The target is a DUF721 domain-containing protein from the Parcubacteria group, possibly a single domain of it: MPFEKLDNLMSGSLQRAGAAGKVRAAIVANTTLLVIKERFGSKTDQLIVRRFKDGKVTLVCGTSVLAEDIRLVANELIEEINHHLESDVVKQLVAVT

The starting binder is a nanobody: EVQLVESGGGLVQPGGSLRLSCAASGRTFRVIAMGWFRQAPGQEREFVALIFWGNGNTDYSDSAKGRFTISRDNAKNTVYLQMNSLKPEDTGVYFCAAVRRDRGLIIYWGQGTQVTVSS

The two are predicted to dock like this:
């Protein structure tokens, strides 16, 4: 069966934007974890991405030491994440415990 | 372009199981994730599950956690969704999605396969 792209068949771009937004958030979260785990190694065993919304990635770090380390190099991490994504979609990292 | 072919949909009673498959072909290099979305009549298309090609990580919607399992066969460029403990609320058209990175993110959609959970 030939495959057909469904963009032109769906009503309203809002439905596509919503699903695309969810996919984008999942990709950003996965890329963020990859970049941070590569830099900090085993310190990140309890690191999770809680949310990506409005350019902001919220990270639950497990320890205050990791949260502070992330804040100190946040701009470098943002540049690396956006480079991997080939898109300037992450604007802020928020590290909490 | 990426072509996606879904299969495995059908009619099943509540509590039953189905396994969906989605084979990708075409320009599959730089595909970084594949997954499943579903859409009931009159509803927005909603996320079900996603699996990442690089590290194998998975992500599930709240409604899918514990009941659905996404997996992949790298040799066949195929992703699977094992759906257990199906409920009438799971009824809808299930669309395969592939995400390709090419100066941004491009999402390709399959044709969809109908899943109907009814007594």
């Amino acid at each position: 069966m030939p495959f057909e792209k469904l963009d032109n068949l769906m009503s309203g771009s809002l439905q596509r934007a919503g699903a695309a937004g969810k996919v984008r958030a999942a990709i950003v979260a996965n890329t963020t974890l990859l970049v941070i785990k590569e830099r900090f190694g085993s310190k990140t065993d309890q690191l999770i991405v809680r949310r990506f919304k409005d350019g902001k990635v919220t990270l639950v770090c497990g320890t205050s030491v990791l949260a502070e380390d992330i804040r100190l190099v946040a701009n470098e991490l943002i540049e690396e994440i956006n480079h991997h994504l080939e898109s300037d979609v992450v604007k802020q990292l928020v590290a909490v415990t | 372009e990426v072509q996606l072919v879904e299969s495995g949909g059908g009619l099943v009673q509540p509590g039953g199981s189905l396994r969906l498959s989605c084979a990708a072909s075409g320009r599959t290099f730089r595909v970084i994730a594949m997954g499943w979305f579903r859409q009931a009549p009159g509803q927005e298309r909603e996320f079900v599950a996603l699996i990442f090609w690089g590290n194998g990580n998975t992500d599930y919607s709240d409604s899918a956690k514990g009941r659905f399992t996404i997996s992949r066969d790298n040799a066949k460029n195929t992703v699977y969704l094992q759906m257990n403990s199906l409920k009438p609320e799971d009824t809808g058209v299930y669309f395969c999605a592939a995400v390709r990175r090419d100066r941004g993110l491009i999402i390709y959609w399959g044709q969809g396969t109908q899943v109907t959970v009814s007594s």

The site centres on a target helix bearing Ala19, Val23, Ala26, Ile27 and Asn30, with His84, Leu85 and Glu86 nearby. At the start, the binder's Phe37, Phe52 and several CDR3 side chains rest on that helix, while its Arg30 and Arg101 form salt bridges with target Glu86.

All the structures and binding effects here are inferred by computation, and none is observed. Numbering runs sequentially along each chain, without an antibody scheme. Every swap is in the binder, and each trial is compared with the parent, the best design so far.

## Trial 1: positions 33 and 52

Ala33Lys/Phe52Ile, in CDR1 and CDR2, is predicted to be strongly deleterious. In the parent, Phe52 covers target Ala26, Ile27 and Asn30, and Ala33 grazes Ile27. The variant has no reliable pose. Losing the ring or placing a charge beside a hydrophobic patch could each be responsible.

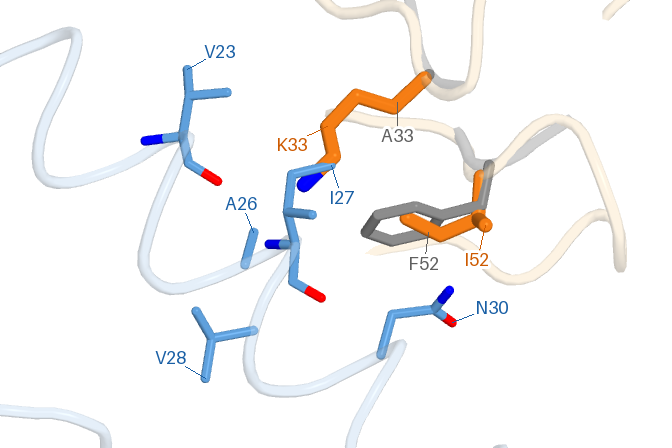
Phe52Ile/Ala33Lys is laid onto the parent's pose near target Val23, Ala26, Ile27 and Asn30, with old side chains gray, new ones orange and target residues blue. Each close-up shows one of several predicted models, with close polar atoms joined by dashes; the text follows the consensus of the predictions, so the two can differ.

## Trial 2: positions 101 and 105

With Arg101Lys/Leu105Glu in CDR3, predicted affinity rises. Lys101 gives up arginine's salt bridge to target Glu86, and its hydrogen bond moves from the backbone of His84 to that of Leu85. Glu105 keeps leucine's contact with target Ile27, adds a salt bridge to Arg24, and both touches Leu6 and pairs with its backbone. These gains may outweigh the bonds lost around Glu86. Both swaps carry forward.

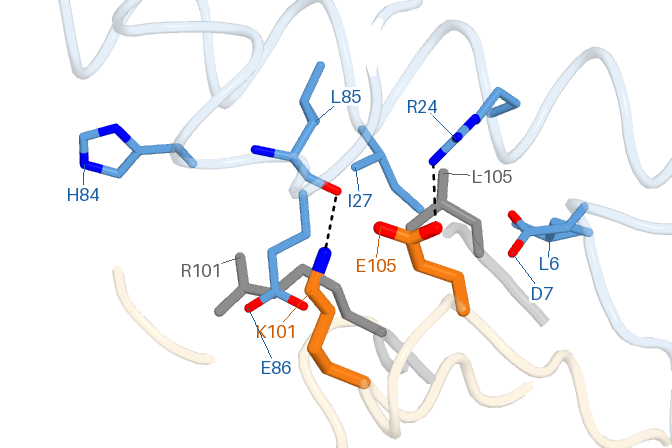
Leu105Glu/Arg101Lys is shown with target Leu6, Arg24, Ile27, Leu85 and Glu86.

## Trial 3: position 107

Ile107Tyr lowers predicted affinity. The parent's CDR3 isoleucine lies against target Leu6 and Val23 and makes a backbone hydrogen bond with Glu4. With tyrosine, no convincing pose emerges, perhaps because the ring is too bulky for this space.

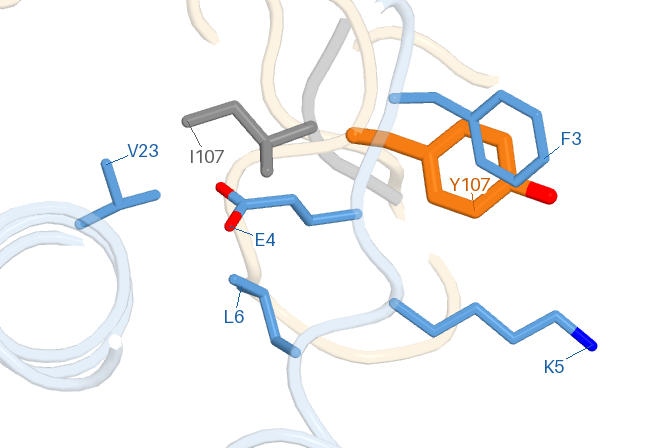
Ile107Tyr is overlaid on the parent's pose beside target Glu4, Leu6 and Val23.

## Trial 4: positions 52, 99, 101 and 103

Predicted affinity falls sharply with Phe52Leu/Val99Phe/Lys101Thr/Arg103His. The set removes the ring on the target helix, enlarges a valine that touches target Val23, shortens the lysine that reaches Leu85, and replaces an arginine that only brushes Glu86. Without a dependable pose, we cannot single out a cause.

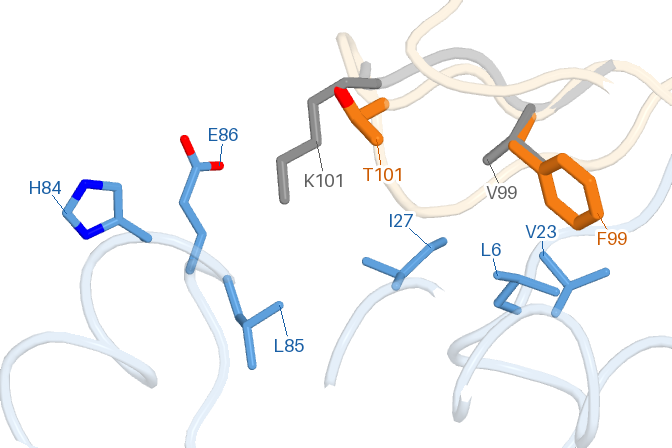
Lys101Thr and Val99Phe are placed on the parent's pose near target Val23, Ile27, Leu85 and Glu86.

## Trial 5: position 108

Tyr108Ser, in CDR3, is predicted to be deleterious. Tyrosine rests against target Phe3, whereas serine makes no lasting contact. A large side chain seems useful here for reaching the target's N-terminal segment.

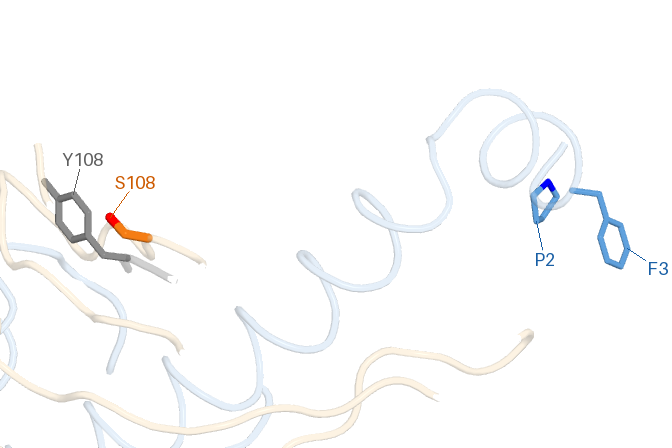
Tyr108Ser is shown beside target Pro2 and Phe3.

## Trial 6: position 50

Leu50Gly brings a steep fall in predicted affinity. This CDR2 leucine hardly meets target Ala26, so direct contact does little to explain why the pose becomes uncertain. It may support neighbouring binder residues, which flexible glycine, with no side chain, would do poorly.

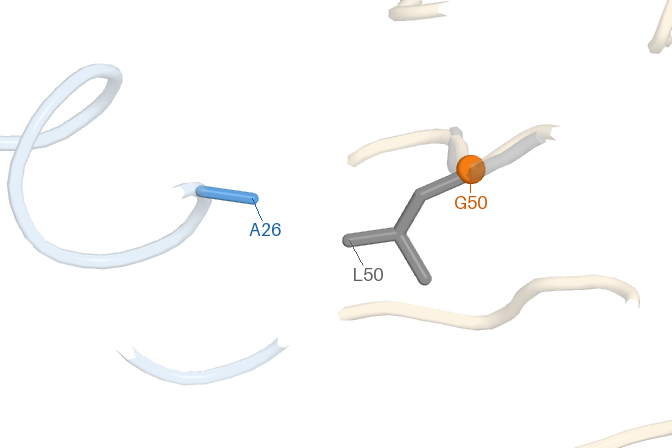
Leu50Gly is superimposed on the parent's pose near target Ala26.

## Trial 7: position 107

Ile107Leu is predicted to be beneficial. Leucine preserves the backbone bond to target Glu4 and the packing on Leu6 and Val23, and it also reaches Ala20. Elsewhere, binder Phe37 picks up target Lys22, and binder Val99 moves from Val23 to Ile27. Branching farther from the backbone apparently suits this hydrophobic space. The swap joins the parent.

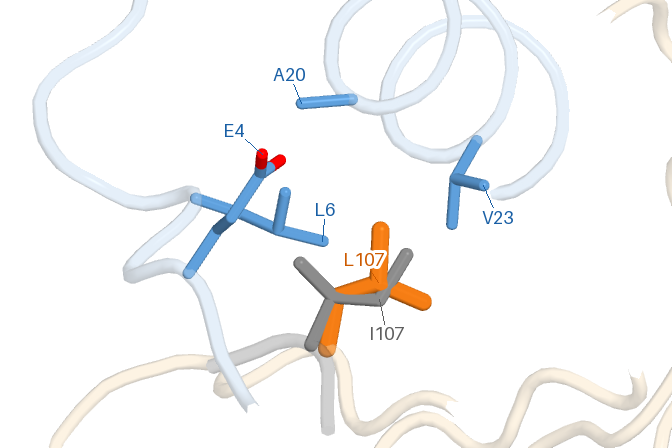
Ile107Leu is shown among target Glu4, Leu6, Ala20 and Val23.

## Trial 8: position 53

For Trp53Thr in CDR2, the predicted effect is neutral. Neither side chain holds a steady contact with the target. Binder Asp59 gains a salt bridge to target Lys22 while binder Phe37 loses its contact there. The parent keeps tryptophan.

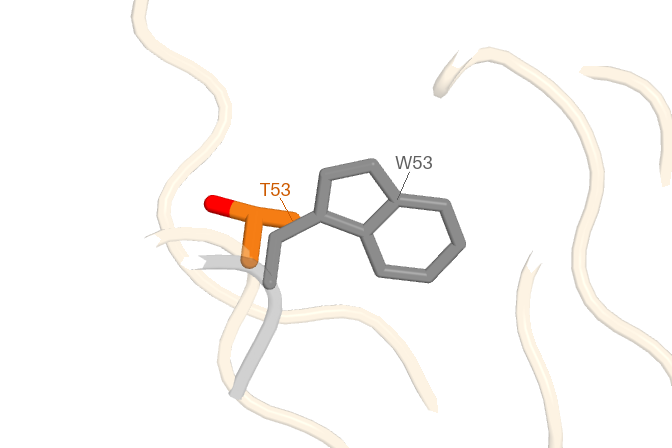
Trp53Thr is shown with no target residue close enough to draw.

## Trial 9: positions 55, 101, 106 and 107

Asn55Asp/Lys101Arg/Ile106Val/Leu107Arg is predicted to be highly deleterious. In the parent, Asn55 hydrogen-bonds to target Asn30, Lys101 skims His84 and Leu85, and Ile106 touches Phe3. The variant cannot be placed with confidence. Arginine in leucine's hydrophobic space among target Leu6, Ala20 and Val23 is a plausible culprit, though it is not tested alone.

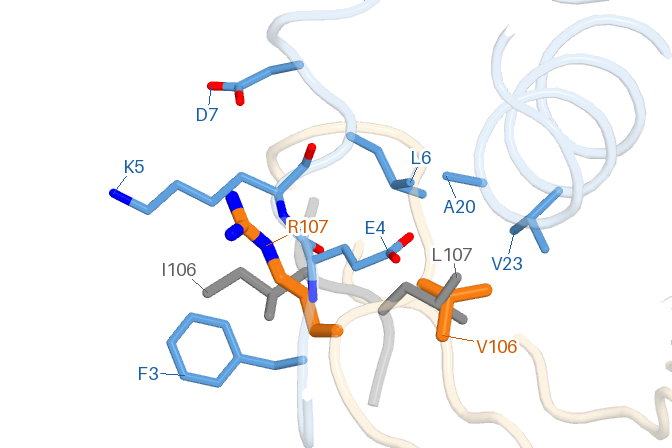
Leu107Arg and Ile106Val are laid onto the parent's pose near target Phe3, Leu6, Ala20 and Val23.

## Trial 10: position 105

Glu105Tyr raises predicted affinity. Glutamate contacts target Leu6 and Ile27. Tyrosine spreads across Leu9, Met10, Ile27 and Leu85, hydrogen-bonds to the backbone of His84, and uses its own backbone to bond with Asn8 and Leu9. A ring with a polar tip seems well matched to this largely hydrophobic patch. Binder Glu1 also gains a salt bridge to target Lys5, although backbone bonds to target Pro2 and Glu4 disappear. Tyr105 is kept.

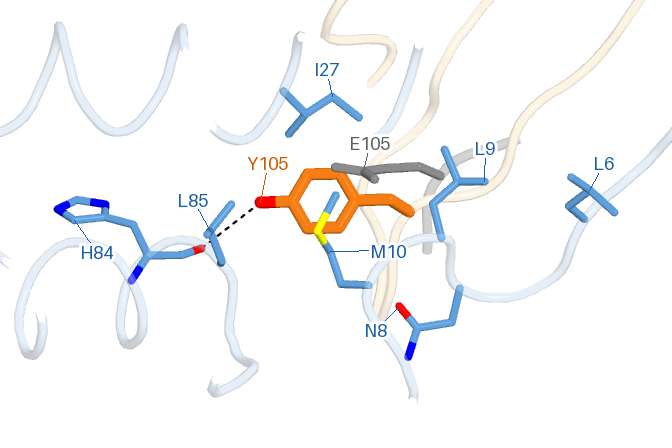
Glu105Tyr is shown with target Asn8, Leu9, Met10, Ile27, His84 and Leu85.

## Trial 11: positions 104 and 107

With Gly104Arg/Leu107Val, predicted affinity drops a long way. Glycine is only just in touch with target Asn8 and Glu86, while arginine lies against Asp7 and Asn8. Valine retains leucine's contacts with target Leu9 and Val23 and adds a backbone bond to Glu4, but binder Tyr105 loses its bond to Asn8. These changes hardly explain so large a fall. The loop may need glycine's flexibility or leucine's reach.

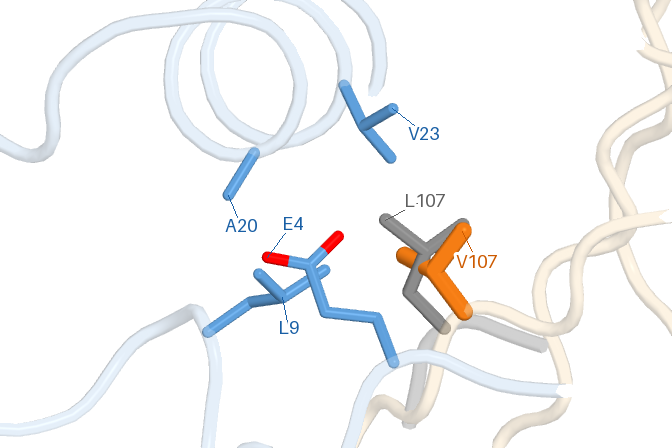
Leu107Val is shown near target Glu4, Leu9, Ala20 and Val23.

## Trial 12: positions 31, 33, 105 and 106

Val31Ile/Ala33Leu/Tyr105His/Ile106Thr is predicted to be beneficial. Position 31 stays clear of the target, but Leu33 reaches target Val23 and Ile27, where alanine has no steady contact. His105 gives up tyrosine's packing on Leu9 and its bond to His84, yet still covers Met10, Ile27 and Leu85 and pairs with the backbone of Asn8 and Leu9. Thr106 keeps isoleucine's contacts with target Lys5 and Asp7 and adds a hydrogen bond to Asp7, as a hydroxyl can. No swap earns the credit alone, and all four carry forward.

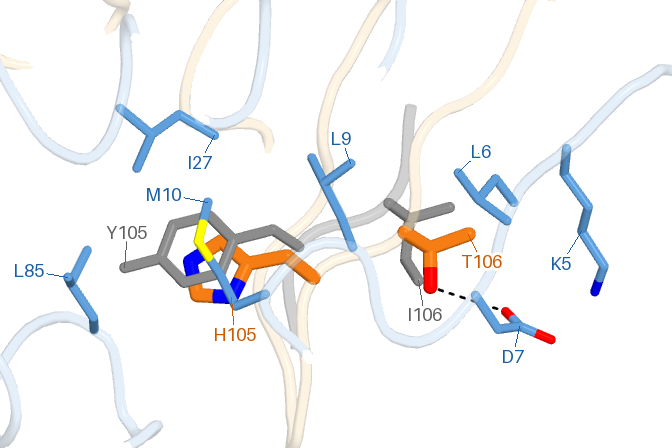
Tyr105His and Ile106Thr are shown with target Lys5, Asp7, Leu9, Met10, Ile27 and Leu85.

## Trial 13: position 53

On this parent, Trp53Thr makes predicted affinity fall. Again neither residue has a steady target contact. Binder Glu1 and Arg45 lose their salt bridges to target Lys5 and Glu4, and binder Leu33 leaves Val23, although positions 107 and 108 gain some packing. Since the same swap is predicted to be neutral in trial 8, its effect is probably indirect and dependent on context.

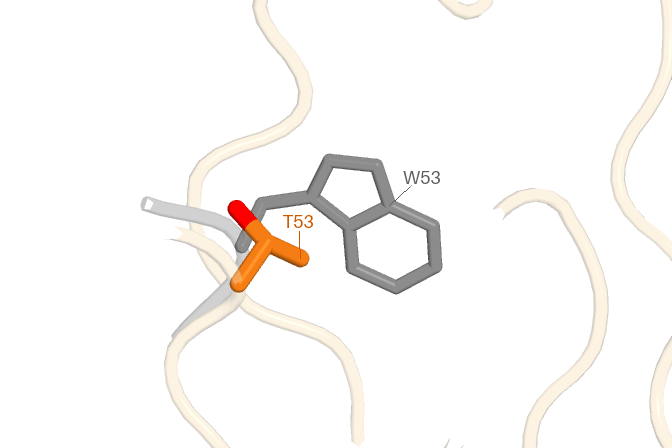
Trp53Thr is shown without target residues, as none lies near enough.

## Trial 14: positions 33, 53, 105 and 106

Leu33Ala/Trp53Leu/His105Leu/Thr106Ile is predicted to be deleterious. Ala33 lets go of the target helix, and position 53 remains out of contact. Leu105 engages target Leu6 in place of histidine's broader patch, and Ile106 trades Lys5 and Asp7 for Phe3. The pose shifts, restoring bonds to target Glu86 but breaking the salt bridges to Lys5 and Glu4. Regaining Glu86 does not appear to compensate.

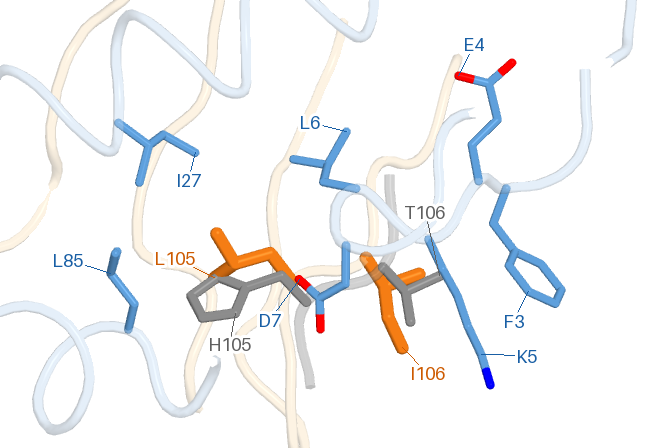
His105Leu and Thr106Ile are shown near target Phe3, Lys5, Leu6, Asp7, Ile27 and Leu85.

## Trial 15: position 107

Predicted affinity falls heavily with Leu107Tyr. Tyrosine still touches target Ala20 and Val23, but leucine's backbone bond to Leu6 is gone. The binder shifts and loses contacts with target Phe3, Glu4 and Lys5. As in trial 3, the ring seems too large, and here it may push the target's N-terminal segment away.

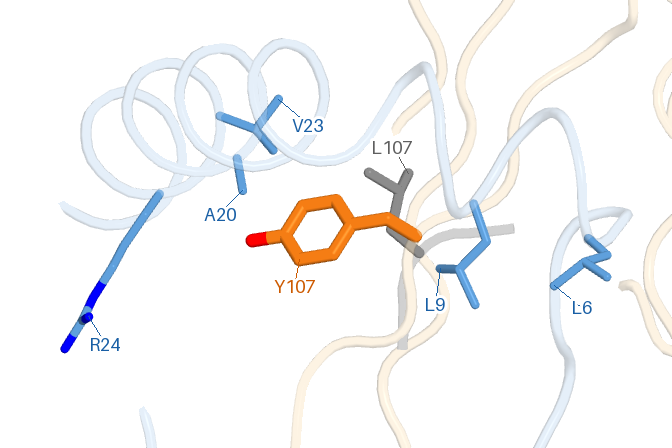
Leu107Tyr is shown among target Leu6, Leu9, Ala20, Val23 and Arg24.

## Trial 16: positions 59 and 108

Asp59Ile/Tyr108Gln is predicted to be markedly deleterious. In CDR2, Ile59 touches target Ala26 but cannot replace aspartate's salt bridge to Lys22. Tyr108 lies against target Lys5, whereas glutamine only grazes Phe3. The pose moves, and the binder framework loses contacts with target Phe3, Glu4 and Lys5. Either swap could contribute, and trial 5 independently supports keeping the tyrosine.

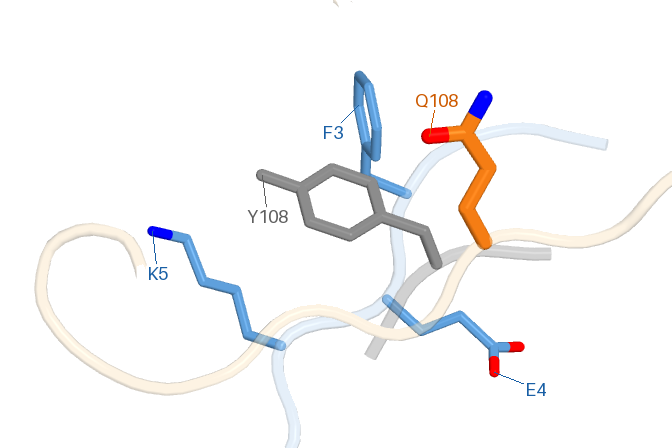
Tyr108Gln is shown beside target Phe3, Glu4 and Lys5.

## What the target wants

The best design overall comes from trial 12: EVQLVESGGGLVQPGGSLRLSCAASGRTFRIILMGWFRQAPGQEREFVALIFWGNGNTDYSDSAKGRFTISRDNAKNTVYLQMNSLKPEDTGVYFCAAVRKDRGHTLYWGQGTQVTVSS

It carries Val31Ile/Ala33Leu/Arg101Lys/Leu105His/Ile106Thr/Ile107Leu. Its modelled interface is confident, and its predicted affinity is far above that of the start.

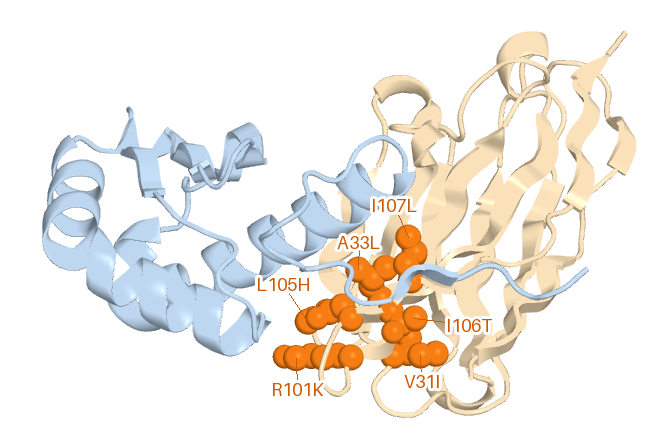
The final complex is shown with the target pale blue, the binder pale orange and side chains that differ from the start as orange spheres.

The predictions favor hydrophobic cover for the target helix around Val23 and Ile27, supplied by binder Ile32, Leu33, Phe37, Phe52 and Val99. They also favor a CDR3 that runs along the target's N-terminal segment, with backbone bonds from positions 105, 107 and 109. Position 105 does best with a polar ring, histidine or tyrosine, against target Met10, Ile27 and Leu85. Threonine at 106 supplies a hydrogen bond to target Asp7, leucine at 107 fits against Ala20 and Val23, and tyrosine at 108 lies on Lys5.

Around this core, the favored design pairs binder Glu1, Arg45 and Asp59 with target Lys5, Glu4 and Lys22, while binder Asn57 and Lys101 hydrogen-bond to target Asn30 and His84. Salt bridges to target Glu86 appear dispensable.

The clearest things to avoid, by these predictions, are tyrosine at 107, serine at 108 and glycine at 50, and Trp53 is safer kept despite its distance from the target. Replacing Phe52, Asp59 or Gly104, or putting a positive charge at 33 or 107, also looks risky, though that evidence comes only from combined swaps.